The target was a DUF4258 domain-containing protein from Bacteroidota.

Target sequence: MTFLKRLKFYGFGFGLGLMIVYALFGTRSCVTPNEQKMQELVFQQFQLSEKAKCKLICLRKNEQLLKIELRHFEVNYDVSDVHKKPCGEYFIQPKKEFTSSYNYKLVMRDCDTITRIDDISITSSTTCTCQ

Starting minibinder sequence: QIDRLIRRIFRNPEVAIPIVRGVFLELYYFAAALIEGGSPEEKEEMRRFVETLVELIRRHSPNPEVDRLIRTFRRMFEELIND

Backbone model:
Amino acid sequence: MTFLKRLKFYGFGFGLGLMIVYALFGTRSCVTPNEQKMQELVFQQFQLSEKAKCKLICLRKNEQLLKIELRHFEVNYDVSDVHKKPCGEYFIQPKKEFTSSYNYKLVMRDCDTITRIDDISITSSTTCTCQ
Amino acid sequence: QIDRLIRRIFRNPEVAIPIVRGVFLELYYFAAALIEGGSPEEKEEMRRFVETLVELIRRHSPNPEVDRLIRTFRRMFEELIND
């Protein structure tokens, strides 16, 4: 009961607070263009290639955990080809402060209503037999 | 008061869409943190809470783009809850 009571109280205050903060500060400089692009990519349906699916299994992760962890990732625009056809190509890597926390990088394609994950690169010496 | 604030936010669709997306993502992360290890009863309570918030947004935003964000969030949330 205490958990559910706290949930309802925090949920009401959290939702209201978020609306007020976004109304007052939402478009100022609170979210960088990089972070906004990450939100756009994560808030779409994921479509994993067969290679990416295999890599995700090797990492012992699923799509839900991936979406949660990606809040610590950023777009590397230096190597991304955002005008690539038919969908822009985005190279995704851990943020500077999280490079020791994550051992993978991603290649994503922004296809309007879906995010295709072409590959997941595992940067550790973990053996993974995906093609 | 709340109604007036919500209507002010949704007057400009170009401003509203990033705000709604951000709110839904924060709600997704919040739900994920709270249902980790949660009982079926706690998951059901979270589902009811989420539906209340989604309905509030839907009622105050007659915008096809917001409807699409709602459908995307519902899909993401159901996947989270059913895992």

All structures and binding effects described here, however plausible, were computed rather than measured.

## Trial 1

With R21E and F24Y, both in helix 2, the binder's predicted affinity fell far below that of the parent sequence, the best design so far. Binder R21 had formed a salt bridge with target E40 and lain against Q39 and F43, while binder F24 also met F43. The variant could not be placed reliably on the target. Glutamate would replace an attraction to E40 with a repulsion, a likely contributor to the loss.

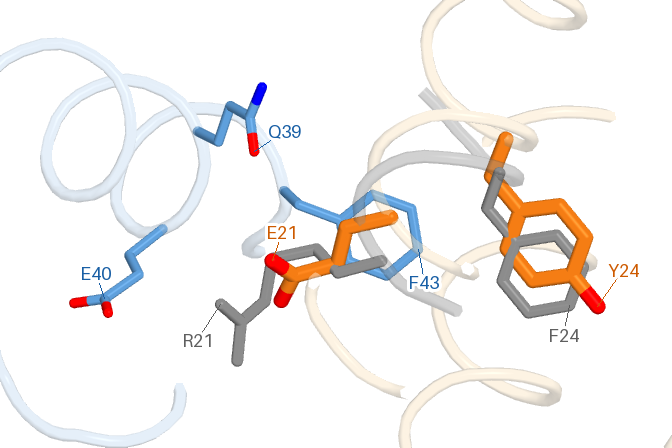
R21E and F24Y are laid onto the parent's pose near target Q39, E40 and F43, with old side chains gray, new ones orange and target residues blue. Only one of the repeated predictions is pictured each time, with dashes for its possible hydrogen bonds; the text goes by what most predictions agree on, which may be fewer bonds.

## Trial 2

The variant combining Y28E, F30Y, L34M and R75T was predicted to be strongly affinity-lowering, and its position on the target was uncertain. The old contacts were light: binder Y28 grazed target Q64, K67 and I68, binder F30 grazed target F14, and binder R75 grazed target Q45. Binder L34 had no lasting partner. Such faint contacts did not explain so large a loss.

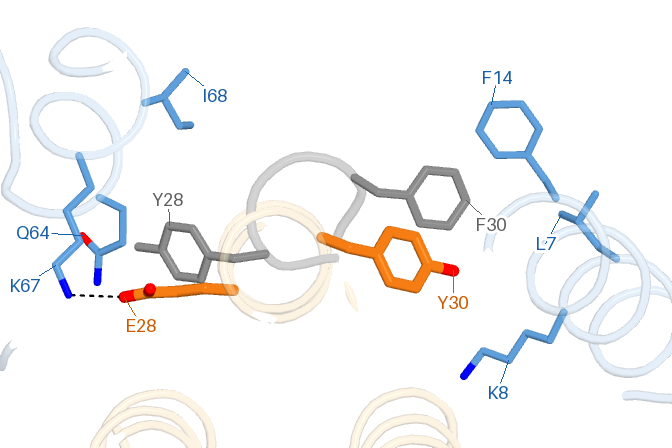
F30Y and Y28E are shown with target L7, K8, F14, Q64, K67 and I68.

## Trial 3

Introduced into the parent sequence, F24R, F30M, L34V and L80W produced a large loss in predicted binding, with no dependable complex. Of the four binder residues, only F24 had made a firm contact, with target F43. Arginine would put a charge where two nonpolar rings had met. The bulky tryptophan in helix 4, where L80 had brushed target Q64, might also have interfered.

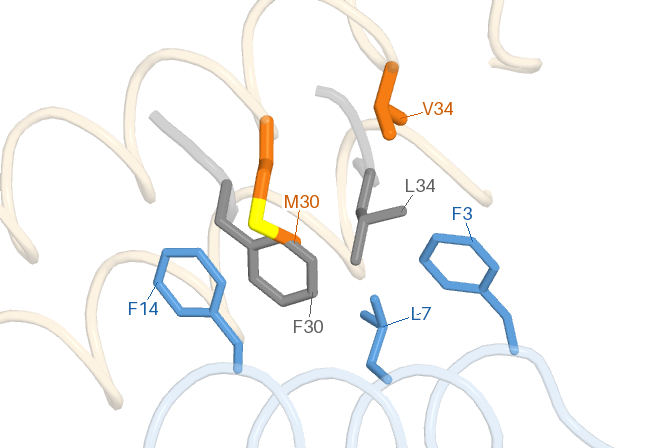
F30M and L34V are shown with target F3, L7 and F14.

## Trial 4

The Y28R, Y29R and F73H variant lost much of its predicted affinity and had no well-defined binding mode. Binder Y29 had rested on target I68 and R71, and binder F73 on target F43. The two arginines would bring positive charge toward target K67 and R71, while histidine would make the surface facing F43 more polar. Either change could have hurt.

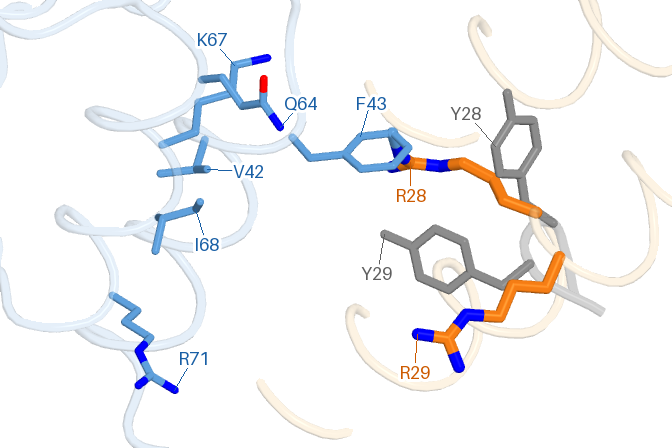
Y29R and Y28R are shown with target V42, F43, Q64, K67, I68 and R71.

## Trial 5

With I2Q, I6N, R21N and E42N together, the binder was expected to bind far less tightly than the parent sequence, and no trustworthy pose emerged. Binder I2 and E42 had made no regular contact, and I6 had only skimmed target M19. Asparagine at 21, short and neutral, could not reproduce the salt bridge to target E40. Two polar replacements for isoleucine might also have unsettled helix 1.

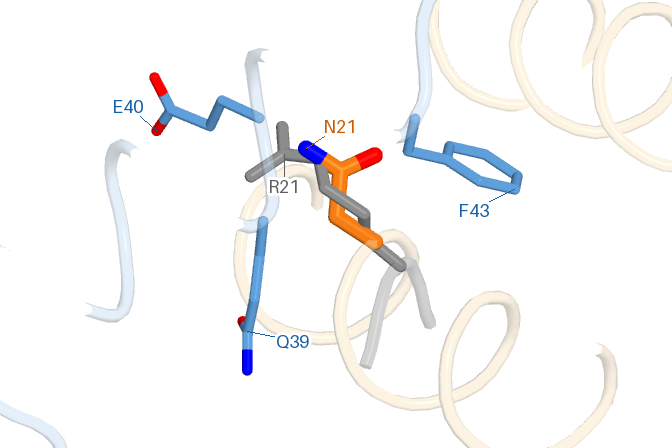
R21N is shown with target Q39, E40 and F43.

## Trial 6

The form carrying E26R, E45R, F73Q and M76L performed far worse than the parent sequence in the predictions and could not be docked with confidence. Binder E26 had leaned on target L18, and binder E45 had brushed target K8, which an arginine might repel. Binder F73 and M76 had both touched target F43, so this nonpolar contact was altered twice, once with a polar amide.

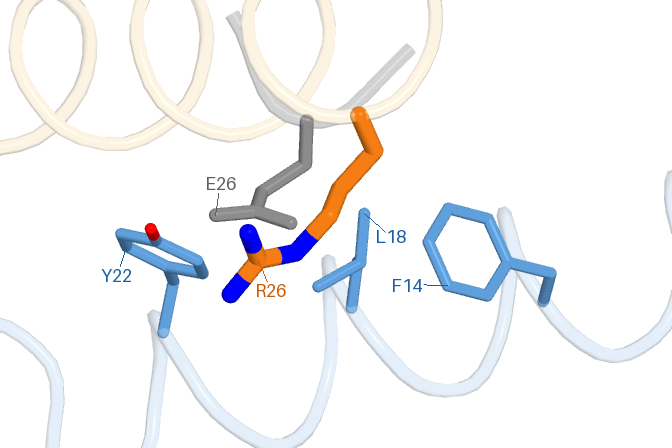
E26R is laid onto the parent's pose beside target F14, L18 and Y22.

## Trial 7

When the binder carried R21Y and V23D, its predicted affinity dropped sharply and its placement became unreliable. Tyrosine at 21 kept some bulk but offered no charge to target E40. Binder V23 had sat against the ring of target Y22, where aspartate would be costly to shield from water. Both were plausible causes.

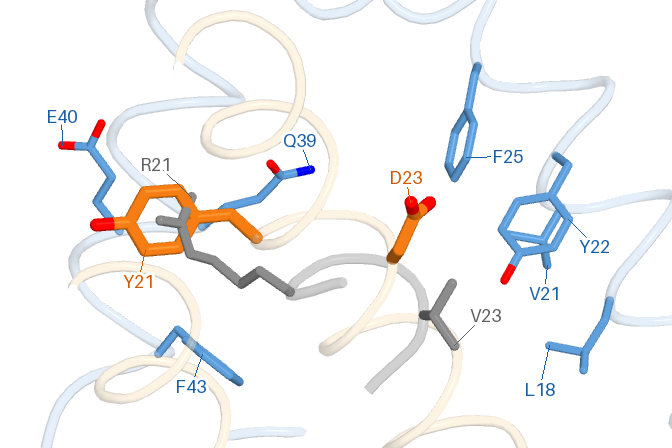
R21Y and V23D are shown with target L18, V21, Y22, F25, Q39, E40 and F43.

## Trial 8

The R21K and Y28F variant was computed to be strongly affinity-lowering, again without a credible pose. Both mutations were conservative: lysine kept the charge that had faced target E40, and phenylalanine kept the ring near target Q64, K67 and I68. Arginine's longer reach and flat guanidinium group may have mattered, or tyrosine's hydroxyl, but the pair could not be separated.

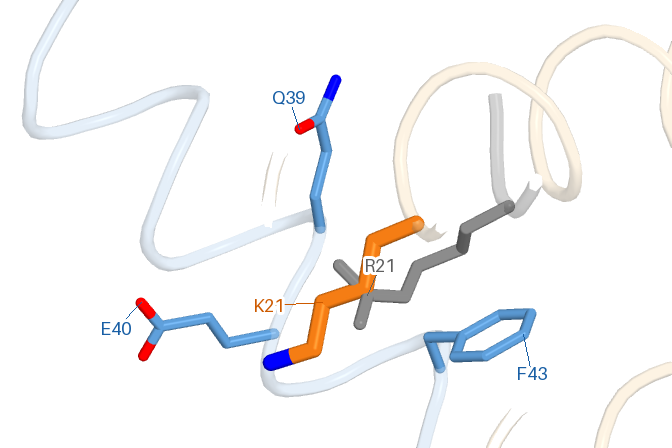
R21K is shown with target Q39, E40 and F43.

## Trial 9

Introduced together, F24Y and E26D produced a loss in predicted binding. Binder Y24 still lay against target F43, but the shorter D26 no longer held the contact with target L18. A new hydrogen bond from binder D83 to target N62 did not compensate. Because F24Y was compatible with a bound pose here, R21E became the likelier cause of the larger loss in trial 1.

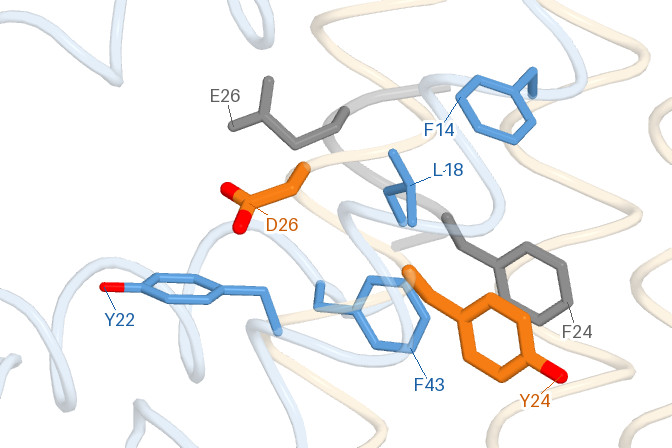
F24Y and E26D are shown with target F14, L18, Y22 and F43.

## Trial 10

The Y28R and E42Q variant was predicted to lose a great deal of affinity, and its pose was unresolved. Binder E42, in helix 3, had no consistent partner, while arginine at 28 would approach target K67. Charge repulsion could not be the whole story, since variants with glutamate or phenylalanine there had also fared badly. Binder Y28 may have mattered more than its light contacts suggested.

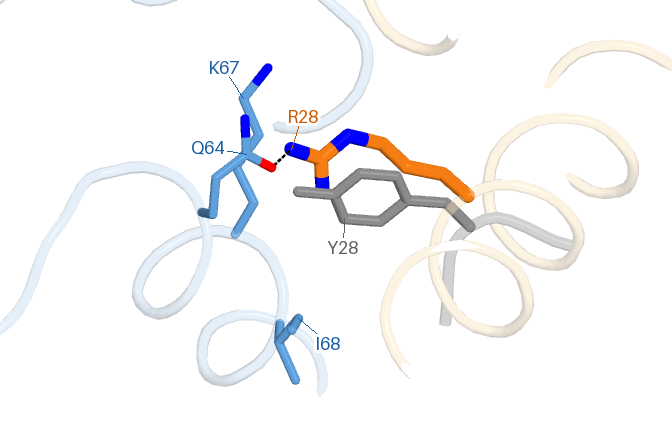
Y28R is shown with target Q64, K67 and I68.

## Trial 11

With P18A and L69E, the binder appeared likely to bind far less tightly than the parent sequence, and no convincing complex was modelled. Binder P18 had only grazed target Q36, whereas L69 belonged to the nonpolar cluster around target F43. Placing a carboxylate in that cluster was the more obvious liability.

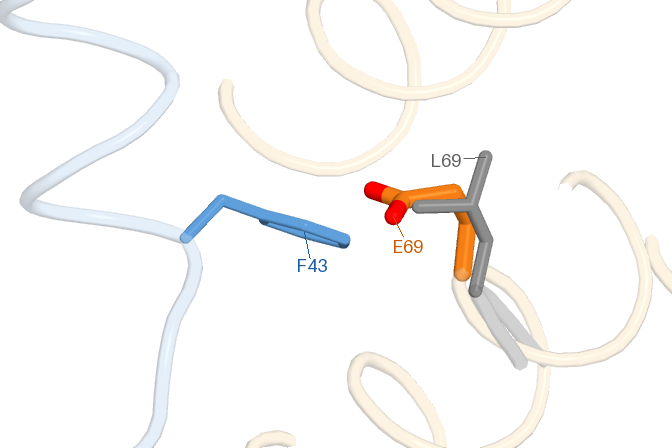
L69E is shown with target F43.

## Trial 12

The form with Y28M, A32E and M46I was predicted to perform worse than the parent sequence, and its binding mode was unclear. Binder A32 had fitted against target I68, where a larger, charged glutamate would probably sit poorly. Methionine removed the ring at binder position 28, and binder M46 had made no persistent contact.

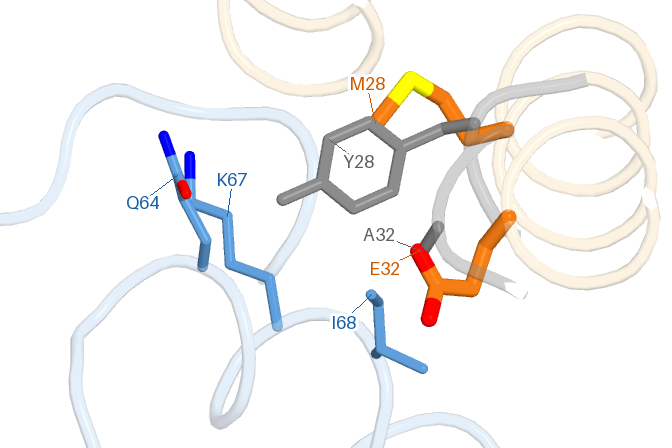
A32E and Y28M are shown with target Q64, K67 and I68.

## Trial 13

When the binder carried L5I and E45W, its predicted affinity held roughly steady. Binder L5 and E45 had only brushed target A23 and K8, respectively. The binder moved on the target, and neither new side chain found a lasting partner, so tryptophan's large surface apparently went unused. The starting design remained the parent sequence.

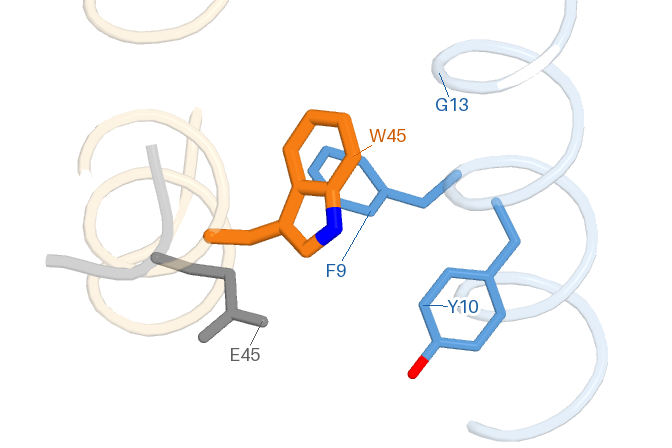
E45W is shown with target F9, Y10 and G13, with the old binder laid onto the new pose.

## Trial 14

The E42D and T72R variant was predicted to be affinity-enhancing. The binder settled into a different position, and its residue 42, previously unpaired, formed a salt bridge with target R6. In helix 4, binder R72 kept threonine's contact with target F43, reached Q45, and donated hydrogen bonds to the backbone of F43 and Q44.

Arginine's length and multiple donors suit exposed backbone carbonyls, and the new bonds apparently outweighed its closeness to positively charged target K67. Both mutations entered the parent sequence.

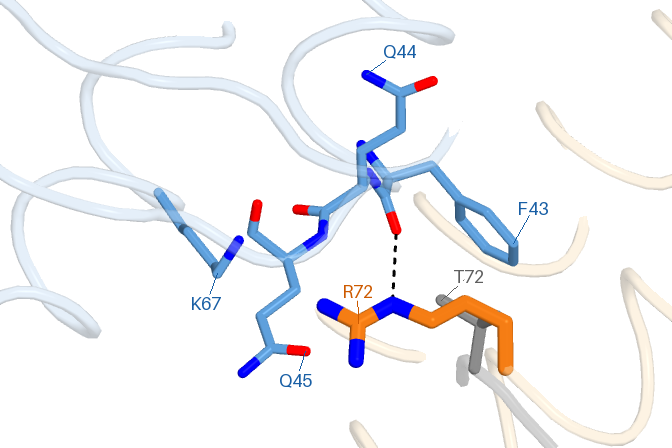
T72R is shown with target F43, Q44, Q45 and K67.

## Trial 15

Introduced into the new parent sequence, P18N, I19V, E26D and G38A produced a gain in predicted binding. The pose changed again. Where binder P18 had skimmed target Q36 and Q39, N18 formed a hydrogen bond with Q36, something proline's side chain cannot do. Binder V19 met target R28, whereas I19 had lacked a regular partner in the parent.

Binder D26 gave up a faint contact with target R71, and the loop residue A38, like the glycine before it, had no firm contact. E26D had also been part of a predicted loss in trial 9, so its own effect remained unclear. All four mutations were carried forward.

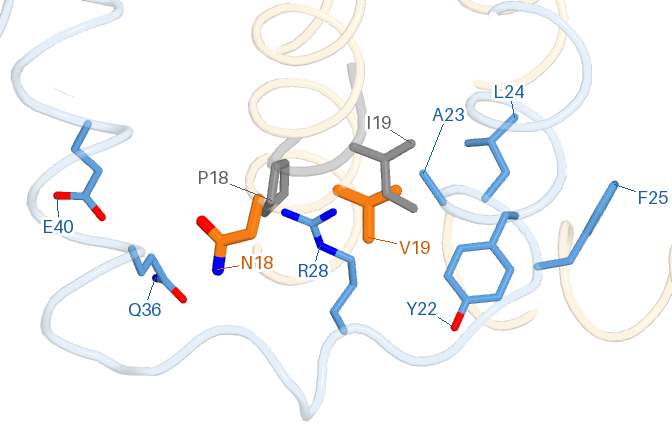
I19V and P18N are shown with target Y22, A23, L24, F25, R28, Q36 and E40.

## Trial 16

The L5M, A33D and D83N variant gained predicted affinity. Binder M5 kept leucine's contact with target F25. Binder A33 had been unengaged, but D33 formed a salt bridge with target R71. At the binder's C terminus, N83 stayed against target Q64 and added a hydrogen bond to it.

These two polar links plausibly more than repaid the loss of the hydrogen bond between binder N18 and target Q36. The three mutations joined the parent sequence.

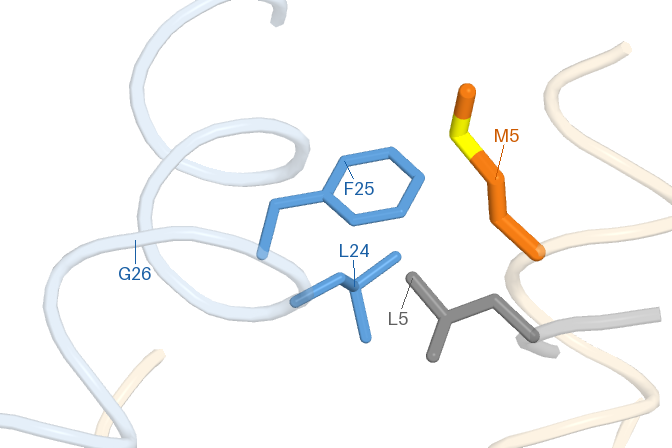
L5M is shown with target L24, F25 and G26.

## Trial 17

With Y29F and I35K, the binder was expected to bind more tightly than the parent sequence. Binder F29 touched target I68 and R71 just as tyrosine had, suggesting that the ring served this site without the hydroxyl. Binder I35 had lacked a partner, but the long, polar K35 formed a hydrogen bond with target Q64.

As the binder repositioned, its N18 regained contact with target Q36, and its V19 and V23 came against target F25. The predicted gain may therefore have been spread across the interface. Both mutations were kept.

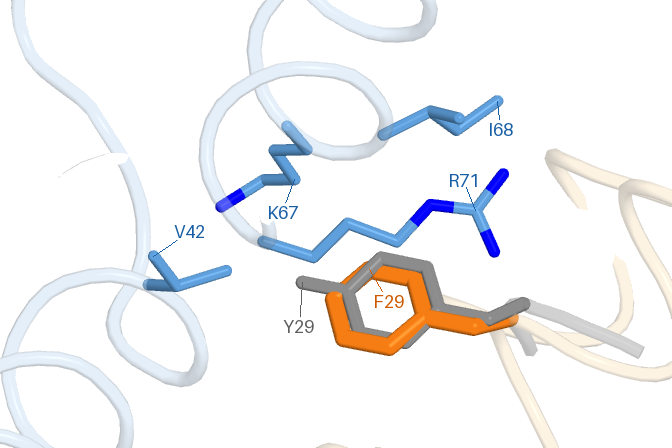
Y29F is shown with target V42, K67, I68 and R71.

## Trial 18

The form carrying I2P, V23A, G37E and F49M performed about on a par with the parent sequence in the predictions. Binder P2 lost isoleucine's contact with target Y22, and binder A23 exchanged target L24, F25 and R28 for M19. Binder M49 retained target F12 but not G17 or V21. In return, the previously unengaged loop position 37 made a salt bridge with target K8 and a backbone hydrogen bond with K5.

The pose moved, bringing binder M5, I9 and F30 against target L24, A23 and G11, respectively, while binder N18, V19 and L53 lost contacts. Gains and losses seemed to cancel, and the parent sequence was retained.

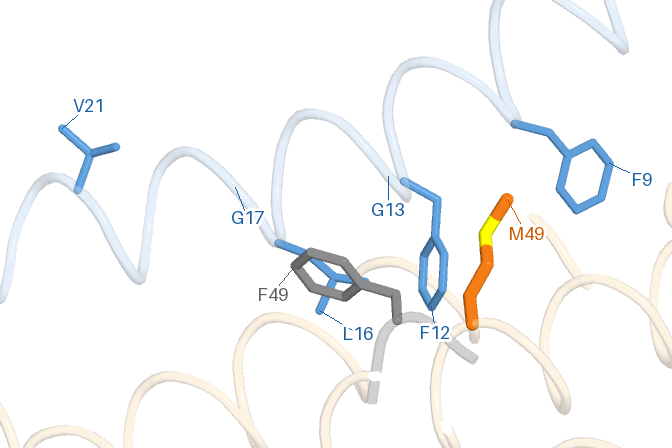
F49M is shown with target F9, F12, G13, L16, G17 and V21.

## The final design

The best design came from trial 17 and held all the mutations of trials 14 to 17. Its interface was modelled with confidence, and it was predicted to bind far better than the starting design.

Final sequence: QIDRMIRRIFRNPEVAINVVRGVFLDLYFFAADLKEGASPEDKEEMRRFVETLVELIRRHSPNPEVDRLIRRFRRMFEELINN

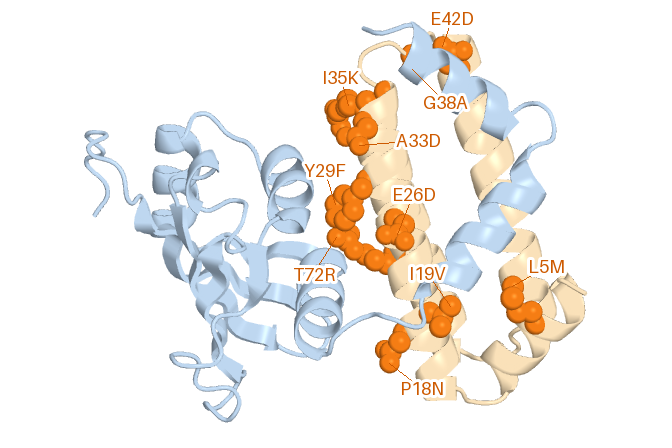
The whole final complex is shown with the target pale blue, the binder pale orange and side chains that differ from the start as orange spheres.

## What the predictions favored

The predictions favored a largely nonpolar enclosure for target F43, built from binder F24, L25, L69, F73 and M76. Two binder arginines completed it: R21, paired with target E40, and R72, bonded to the target backbone. On the target's N-terminal stretch, hydrophobic side chains also prevailed. Binder I9, V19, V23 and I57 met target F25, binder F30 and F49 met F12, and binder F49 and L53 met V21. Target I68 was matched by a ring at binder position 29 and a small alanine at 32.

Around these patches, the favored design offered acids to the target's arginines, with binder D26, D33 and D42 pairing with R28, R71 and R6, respectively. Hydrogen-bonding side chains at binder positions 18 and 35 served target Q36 and Q64.

The predictions argued against replacing binder R21 or Y28, even conservatively, and against putting charged or much more polar residues at binder positions 23, 24, 29, 32, 69 and 73. Since every trial combined mutations, these preferences were inferred rather than isolated. Overall, the favored variants preserved the nonpolar contacts and added polar partners at positions that had been contributing little.